A serine that recurs in a repeating Ala-Ser-Gly-Asp motif marks this site, lining up in neighbouring loops beside a row of aspartates on the strands. The target is a putative auto-transporter adhesin head GIN domain-containing protein from Bacteroidaceae, possibly just one domain of it. Every structure and binding outcome here is a computer prediction, with no experiment behind it.

Target sequence: MYNYKNKGDRIMKTRMNILTLACALTCFSCVGTAHTIQPSKNYQTEKRSLGDIREVSTLSSIDVVYHQTSGSPYAEIYASDNVMPYVVLKESKGELRVYYQDGTSIQGENRCRVDVYAPSVSRFTTMASGDISIPKGLKTQGDIRFQTNASGDIECPTVQCNSLQAEINASGDIDVQQVNCQKLQASINASGDMTVHKAVCQHASLTINASGDLVVPNLQCQDIVKATVNASGDMVIKGSCQEAVLRDNASGDLAADNLKAVKVDAAVYGSGDLSCRASRSITARTYGSGSISYIGNPSQVVTEGKHIYKK

The starting design is a helical minibinder of 72 residues: MTKEEMKKQLKEISKEIDKLFENNYEKYAEYVEEFQELQNGLEEAIDKKDEKAFEKYYEQAKELLEKMKEKQ

Predicted structure:
């Protein structure tokens, strides 16, 4: 696919997936005629058999609902009877892609939903305005990936897995009620927001590279939390861990004063404010105009720079 | 204008433009680069809390949306 000149390095990739999709779809469509559809009021459900799939992507405004189930995979499409023929479920190399046939224009009230029933889907991607929801949650011994690459959201109440990787690359949000895993990796590269309401894990890596906010209000981390703010988005972390490695490299705030850590290694290079809590040791360094505040009575305290405050 | 208000406006206009692209990429192919540059400008303006730049790019995004609707 083609790359355009980027502006800065943290947010320049947010629309690559739309360009990739446009190129792929136009390559398969030689006819530029529109199919203008006024949806009928006669809504129907069609069942379609699926092969083995490990990935689901919505490339459209069609909402996808995933049900982790045993048995042979299938989908149920809910659509108006004159829209139904244009709903495409395309499988390739274990990926299910959900979209309207190229050139389809829908005018008027339209509801379209695809329920996917399969045992082994582990990667979920929004590529346009359609949302993905996983109302019964996910349980696997493997790795799960959530990715928003456009305005569509991902919502999942529960995840039990080895690792969860959640990535925001545009304005779509990611909301997870609870995750139990070994490693939580969360990245924000655009304006969409991420909330992981409860996380139980061994390691957490939390990164903000743009204006979106990352909130983990109940993090039960058994070992290391690494949290980095590299732009204007704000991070809020509450819970407990053994070691917190906290970096505020730009103007966003990193609020970890309700993260009960044994050891804290905190540094502020930008203008943002970092707050934290340490019970045994803290190293706090400021190199820019931003501040570090800390709570607790650690026996080992190393400070370097200005604007470091004990509360 | 707060950062949260700017993010909300960006998400809302992106959703409308995304909906137009999704079924008609060939029809709107001439606007793909323009849309990408507008979103990058809006994202950077939000990150730097540059309200003037945000307003400029947002007006251009509204103009793009209206052009795309006229082709609908």
């Amino acid at each position: 696919m083609y790359n355009y000149k980027n502006k800065g390095d943290r947010i320049m990739k947010t629309r690559m997936n739309i360009l990739t999709l446009a190129c792929a779809l136009t390559c398969f469509s030689c006819v530029g005629t529109a199919h203008t559809i006024q949806p009928s009021k006669n809504y129907q459900t069609e069942k379609r058999s699926l092969g083995d799939i490990r990935e689901v992507s919505t490339l459209s405004s069609i909402d996808v609902v995933y049900h982790q189930t045993s048995g042979s995979p299938y989908a149920e499409i809910y659509a108006s009877d004159n829209v139904m023929p244009y709903v495409v479920l395309k499988e390739s190399k274990g990926e299910l892609r959900v979209y309207y046939q190229d050139g389809t224009s829908i005018q008027g009230e339209n509801r379209c939903r695809v329920d996917v029933y399969a045992p082994s889907v582990s990667r979920f991607t929004t590529m346009a305005s359609g949302d993905i929801s996983i109302p019964k949650g996910l349980k696997t011994q493997g790795d799960i990936r959530f990715q928003t690459n456009a305005s569509g959201d991902i919502e999942c109440p529960t995840v039990q897995c080895n690792s969860l990787q959640a990535e925001i690359n545009a304005s779509g949000d990611i909301d997870v009620q609870q995750v139990n895993c070994q490693k939580l990796q969360a990245s924000i590269n655009a304006s969409g927001d991420m909330t992981v309401h409860k996380a139980v894990c061994q390691h957490a890596s939390l990164t903000i590279n743009a204006s979106g906010d990352l909130v983990v209000p109940n993090l039960q981390c058994q070992d290391i939390v690494k949290a980095t703010v590299n732009a204007s988005g704000d991070m809020v972390i509450k819970g407990s861990c053994q070691e917190a490695v906290l970096r505020d490299n730009a103007s966003g705030d990193l609020a970890a004063d309700n993260l009960k850590a044994v050891k804290v290694d905190a540094a502020v290079y930008g203008s943002g404010d970092l707050s934290c809590r340490a019970s045994r040791s803290i190293t706090a360094r400021t190199y820019g105009s931003g501040s570090i505040s800390y709570i607790g009575n650690p026996s080992q305290v190393v400070t370097e720079g200005k604007h470091i405050y004990k509360k | 204008m707060t950062k949260e208000e700017m993010k909300k406006q960006l998400k809302e206009i992106s959703k409308e433009i995304d909906k137009l692209f999704e079924n008609n990429y060939e029809k709107y192919a001439e606007y793909v680069e323009e849309f990408q540059e507008l979103q990058n400008g809006l994202e950077e303006a939000i990150d730097k809390k540059d309200e003037k730049a945000f307003e400029k790019y947002y007006e251009q995004a509204k103009e793009l949306l209206e052009k795309m609707k006229e082709k609908q």

Each design makes mutations in the parent sequence, the best binder up to that point, and is compared with it.

The first design changes lysine 7 to glycine, glutamate 26 to aspartate and glutamate 33 to valine, and is expected to be a much weaker binder. No reliable pose emerges. In the parent, Lys7 on the first helix forms salt bridges with the target's Asp193 and Asp213, while the binder's Glu26 sits near a like charge and Glu33 has no steady contact. Losing the lysine is a plausible cause, though it is not tested alone.

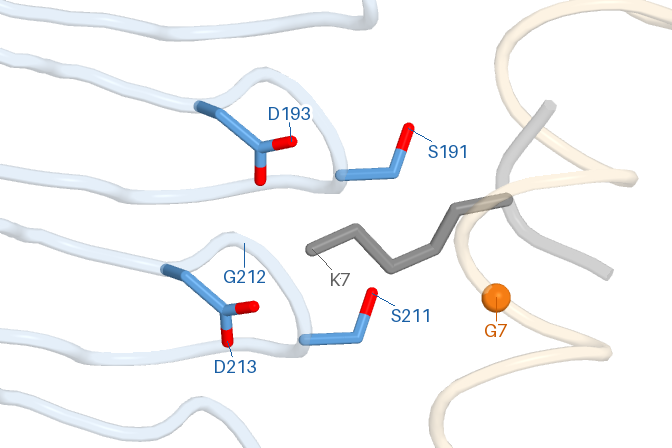
Lysine 7 to glycine near target Ser191, Asp193, Ser211 and Asp213, with the old side chain gray, the new one orange and the target's residues blue. The close-ups each come from a single predicted structure, whose polar contacts are dashed; the text follows the consensus of the predictions, so the two can differ.

Mutating glutamate 33 to proline is expected to hurt. Neither residue keeps steady contact with the target, yet the pose shifts. Proline cannot donate a backbone hydrogen bond, so it may distort the second helix.

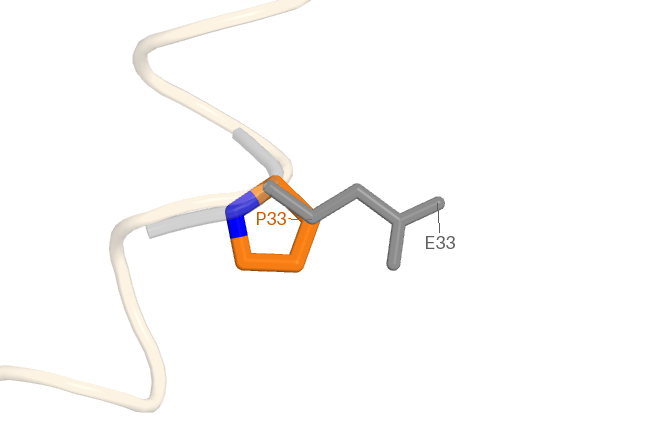
Glutamate 33 to proline, with the old binder laid onto the new pose and no target residue close enough to draw.

Changing glutamate 43 to glutamine is expected to hurt badly. Glu43, on the second helix, hydrogen-bonds to both the side chain and backbone of the target's Ser191, and without it the model finds no dependable pose. Glutamine is similar in size but neutral, which suggests that this loop needs a carboxylate to accept its hydrogen bonds.

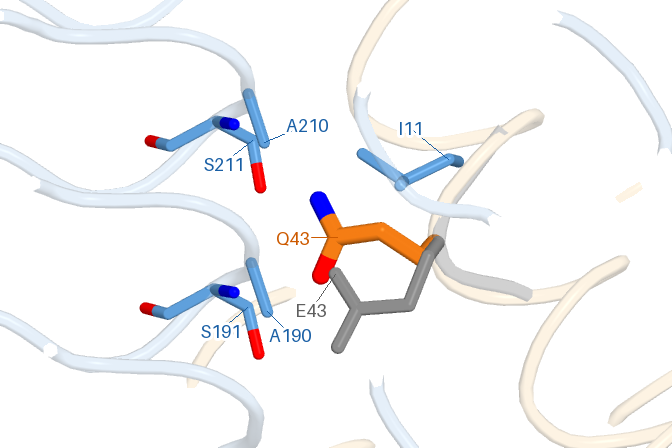
Glutamate 43 to glutamine, laid onto the parent's pose, by target Ala190, Ser191 and Ser211.

With tyrosine 25 to isoleucine, glutamate 43 to leucine and glutamine 72 to arginine, a far weaker binder is expected. Again the pose is unresolved. In the parent, Tyr25 rests against the target's Ala22 and Gln72 only grazes the target. Leucine cannot replace the hydrogen bonds of Glu43, which fits the glutamine result, although the other mutations may contribute.

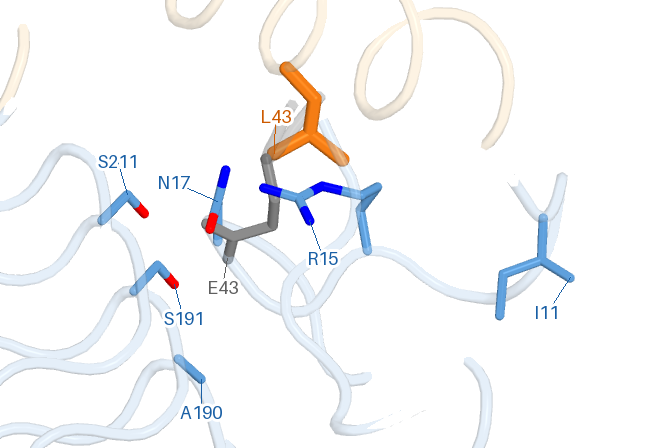
Glutamate 43 to leucine near target Arg15, Ala190, Ser191 and Ser211.

Together, glutamate 4 to lysine, isoleucine 46 to leucine and lysine 49 to arginine are expected to help. Glu4 lies close to the target's Asp193 and Asp213, and lysine removes that repulsion without making a steady contact. Leu46 packs against target Ser211 as isoleucine does, and Arg49 just brushes target Ser232. Charge relief is a reasonable explanation, but the effects cannot be separated. This becomes the parent sequence.

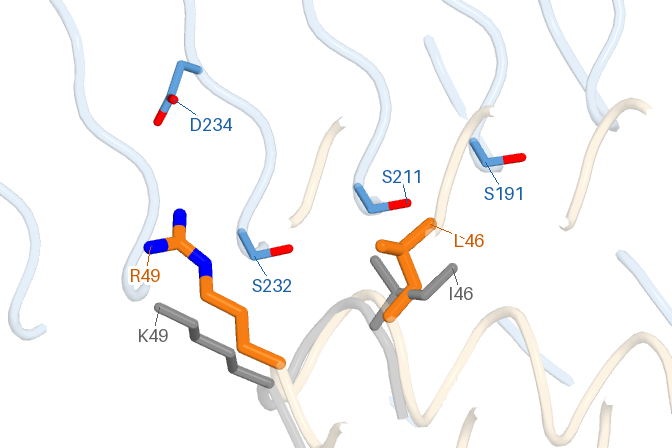
Isoleucine 46 to leucine and lysine 49 to arginine near target Ser191, Ser211, Ser232 and Asp234.

The design with asparagine 23 to histidine is expected to be a weaker binder. At the end of the first helix, Asn23 hydrogen-bonds to the backbone of the target's Gly103 and Thr104. Histidine instead engages target Ser61 and Ser105 and packs against the target's Tyr100 and Ile106. Its ring may fit this strand edge less well, but the contacts give no clear reason.

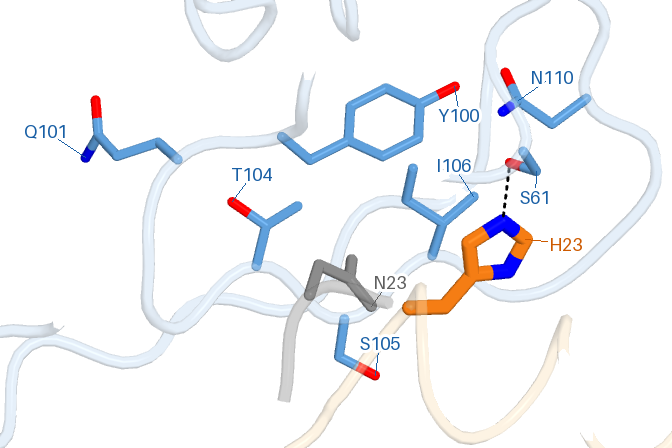
Asparagine 23 to histidine among target Ser61, Tyr100, Thr104, Ser105 and Ile106.

Pairing serine 14 to glutamate with glutamate 26 to aspartate is expected to hurt. Glu14 gains a hydrogen bond to target Ser171, which the serine hardly reaches, and Asp26 no longer sits close to target Asp102. Both changes look harmless, so the contacts leave the outcome unexplained.

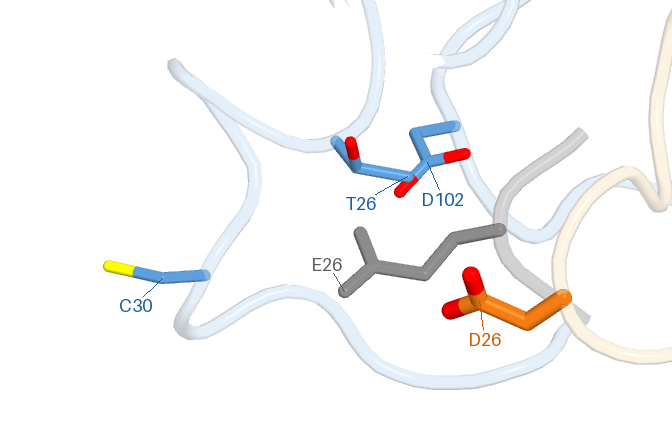
Glutamate 26 to aspartate near target Thr26, Cys30 and Asp102.

Weaker binding is expected from aspartate 18 to phenylalanine with glutamate 44 to aspartate. Asp18, on the first helix, hydrogen-bonds to the side chain and backbone of target Ser151. The binder now adopts a different pose, with Phe18 against the target's Met16, Leu21, Ala170 and Ala190, and position 44 newly paired with target Arg15. These contacts apparently do not make up for the lost polar anchor.

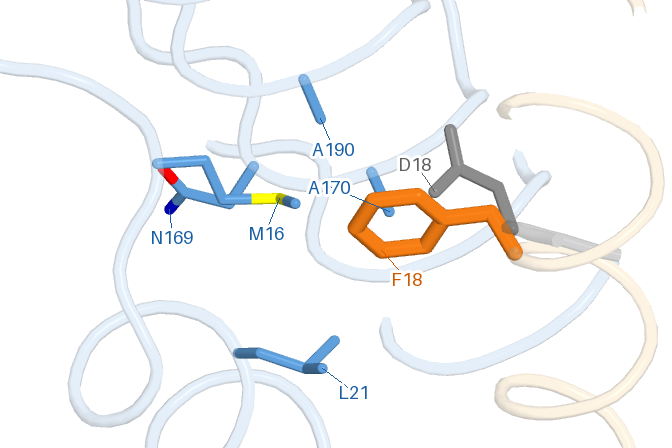
Aspartate 18 to phenylalanine, with the old binder laid onto the new pose, near target Met16, Leu21, Ala170 and Ala190.

Mutating aspartate 18 to tyrosine and aspartate 47 to tyrosine is expected to hurt severely. No trustworthy pose remains. In the parent, Asp47 grips target Ser232 much as Asp18 grips target Ser151, and bulky rings probably cannot reproduce those close hydrogen bonds.

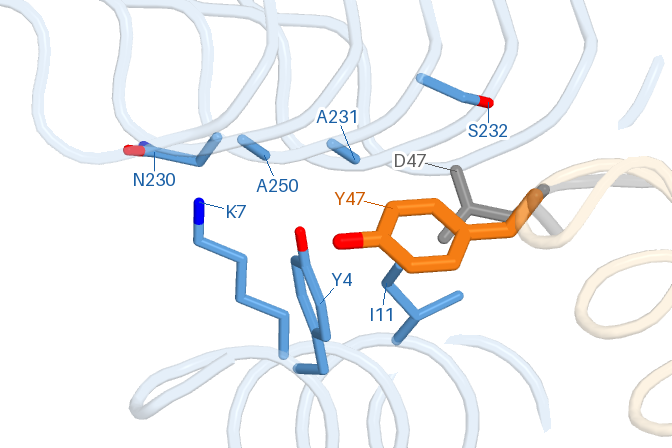
Aspartate 47 to tyrosine, laid onto the parent's pose, near target Asn230, Ala231 and Ser232.

Glutamate 22 to serine, combined with glutamine 36 to glutamate, gives what is expected to be a stronger binder. The smaller Ser22 still touches target Ser60 but lacks the glutamate's hydrogen bonds to target Ser61. Position 36 moves its hydrogen bond from the backbone of target Met16 to that of target Ile18, and the binder's Lys15 gains a salt bridge with target Asp131. Neither mutation can be credited alone, and both pass into the parent sequence.

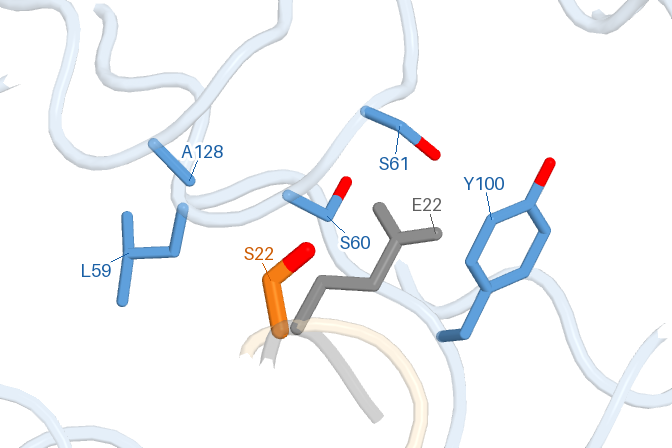
Glutamate 22 to serine near target Ser60, Ser61, Tyr100 and Ala128.

A much weaker binder is expected when lysine 7 to glutamate joins tyrosine 25 to leucine. Glu7 puts a negative charge beside the target's Asp193 and Asp213, turning attraction into repulsion. Leu25 also loses most of the tyrosine's packing on target Ile18 and Ala22. The charge reversal is the likelier cause, consistent with the earlier glycine design.

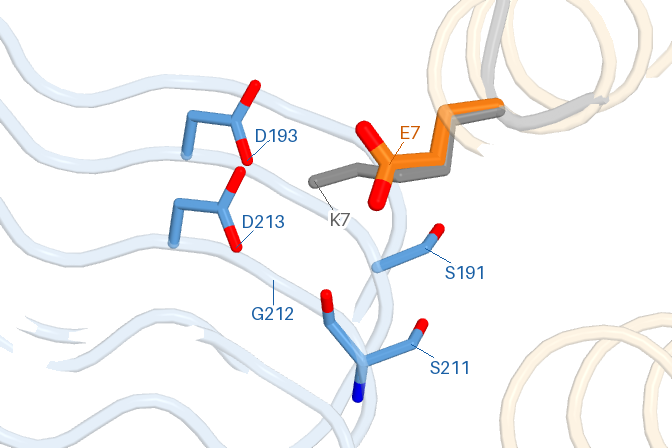
Lysine 7 to glutamate near target Ser191, Asp193, Ser211 and Asp213.

Changing glutamate 26 to isoleucine is expected to make little difference. Isoleucine trades the like-charge approach to target Asp102 for packing against it and target Thr26, so that repulsion seems to cost little. The parent sequence keeps its glutamate.

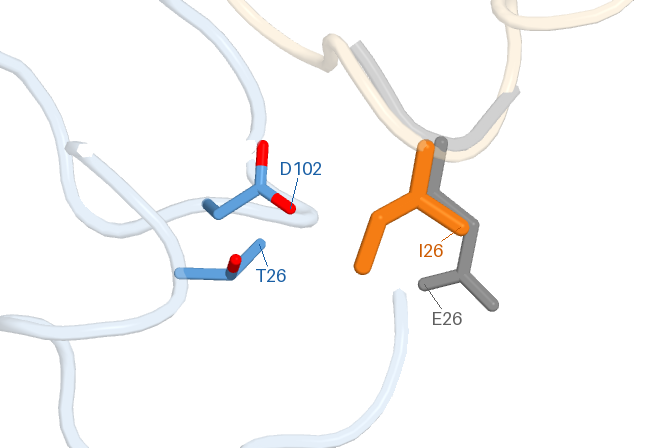
Glutamate 26 to isoleucine beside target Thr26 and Asp102.

Lysine 27 to leucine is expected to help. The lysine only skims target Ser105 and the leucine has no steady contact, so the interface does not explain the gain. Leucine may favor the start of the second helix, and it is carried forward.

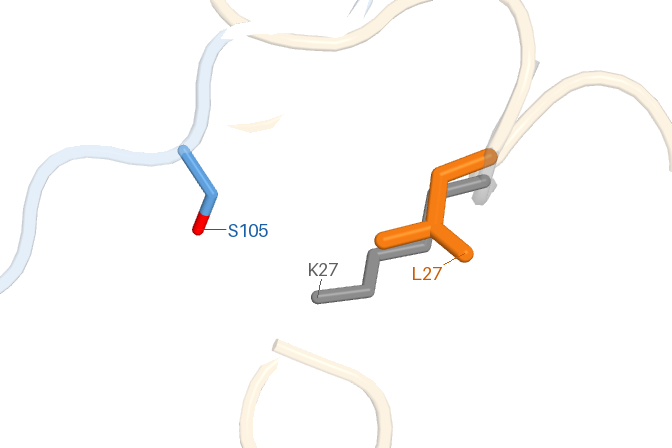
Lysine 27 to leucine near target Ser105.

On its own, aspartate 18 to isoleucine is expected to hurt greatly. The hydrogen bonds to target Ser151 vanish and the pose shifts, leaving Ile18 against the target's Ala170 and Ser171. The binder's Lys7 also loses its bond to the backbone of target Ser211. Taken with the aromatic variants, this suggests that packing cannot substitute for the aspartate's hydrogen bonds.

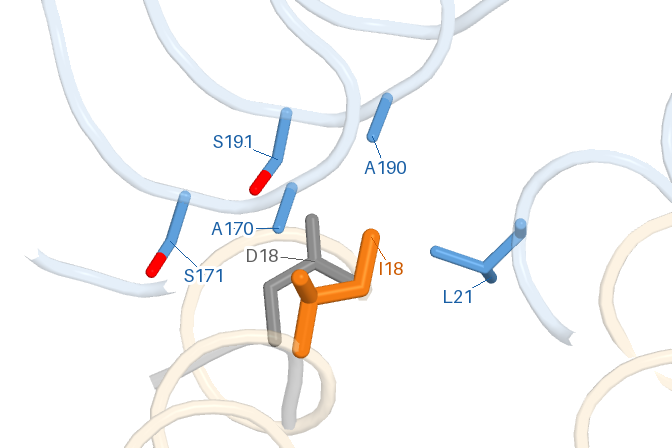
Aspartate 18 to isoleucine, with the old binder laid onto the new pose, near target Leu21, Ala170, Ser171 and Ala190.

Trimming phenylalanine 21 to alanine is expected to yield a stronger binder. Packing against target Ile18 is lost, as are some contacts with target residues 102 to 104, but the binder's Ser22 now hydrogen-bonds to the side chain and backbone of target Ser61. Removing the ring may let this end of the helix settle onto that loop. The alanine joins the parent sequence.

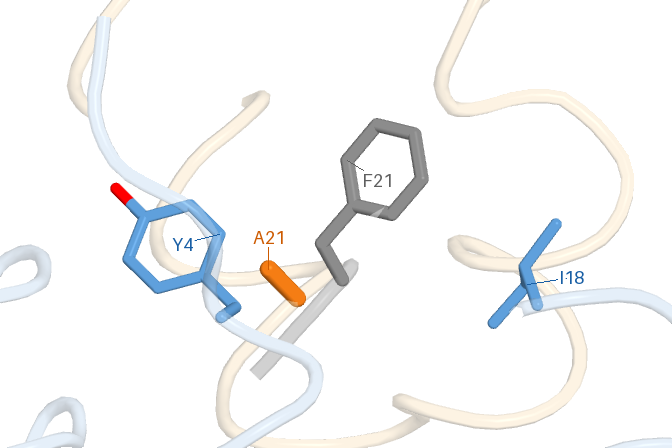
Phenylalanine 21 to alanine near target Tyr4 and Ile18.

The design with leucine 10 to glutamate, lysine 11 to glutamine and lysine 15 to arginine is expected to be a far weaker binder. Glu10 gains a hydrogen bond to target Ser191, and Arg15 forms salt bridges with the target's Asp131 and Asp153. However, Gln11 offers only hydrogen bonds where lysine pairs its charge with the target's Asp153 and Asp173. Making this helix less positive beside the aspartate row may outweigh the new contacts, though no single mutation is isolated.

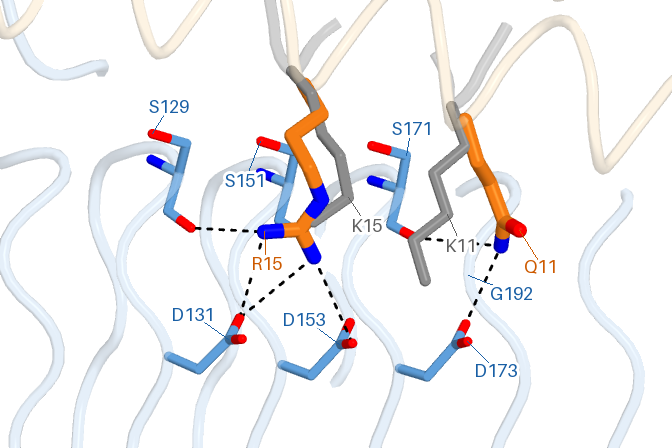
Lysine 15 to arginine and lysine 11 to glutamine near target Asp131, Ser151, Asp153, Ser171 and Asp173.

The best design overall is the one that introduces Ala21, and it also carries Lys4, Ser22, Leu27, Glu36, Leu46 and Arg49. It is expected to be a much stronger binder than the starting design, and its interface is predicted with confidence.

Final sequence: MTKKEMKKQLKEISKEIDKLASNNYELYAEYVEEFEELQNGLEEALDKRDEKAFEKYYEQAKELLEKMKEKQ

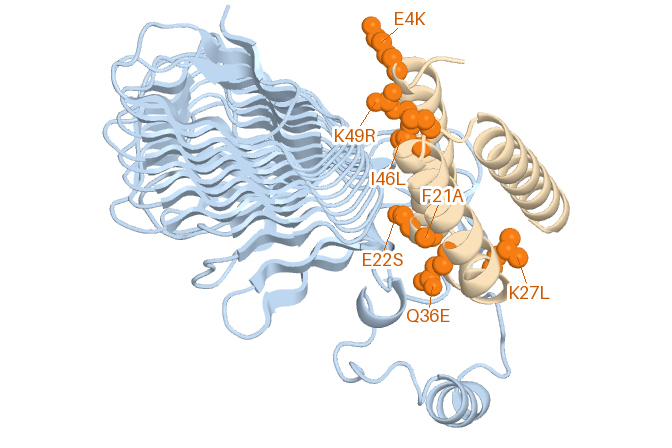
The whole final complex, with the target pale blue, the binder pale orange and side chains that differ from the start as orange spheres.

The predictions favor a binder that matches both rows on this target. Lysines at binder positions 3, 7 and 11 pair with the target's Asp153, Asp173, Asp193 and Asp213. Carboxylates meet the serine loops, with binder Asp18 on target Ser151, binder Glu43 on target Ser191 and binder Asp47 on target Ser232. Single mutations support this most directly at positions 18 and 43.

Around that core, the models favor a small residue at binder position 21, serine at 22 and asparagine at 23 by the target's Ser61 and the adjacent strand edge, and an aliphatic side chain at 46 against target Ser211. They disfavor acidic residues facing the aspartate row, neutral or bulky replacements for the anchoring carboxylates, and proline within the second helix.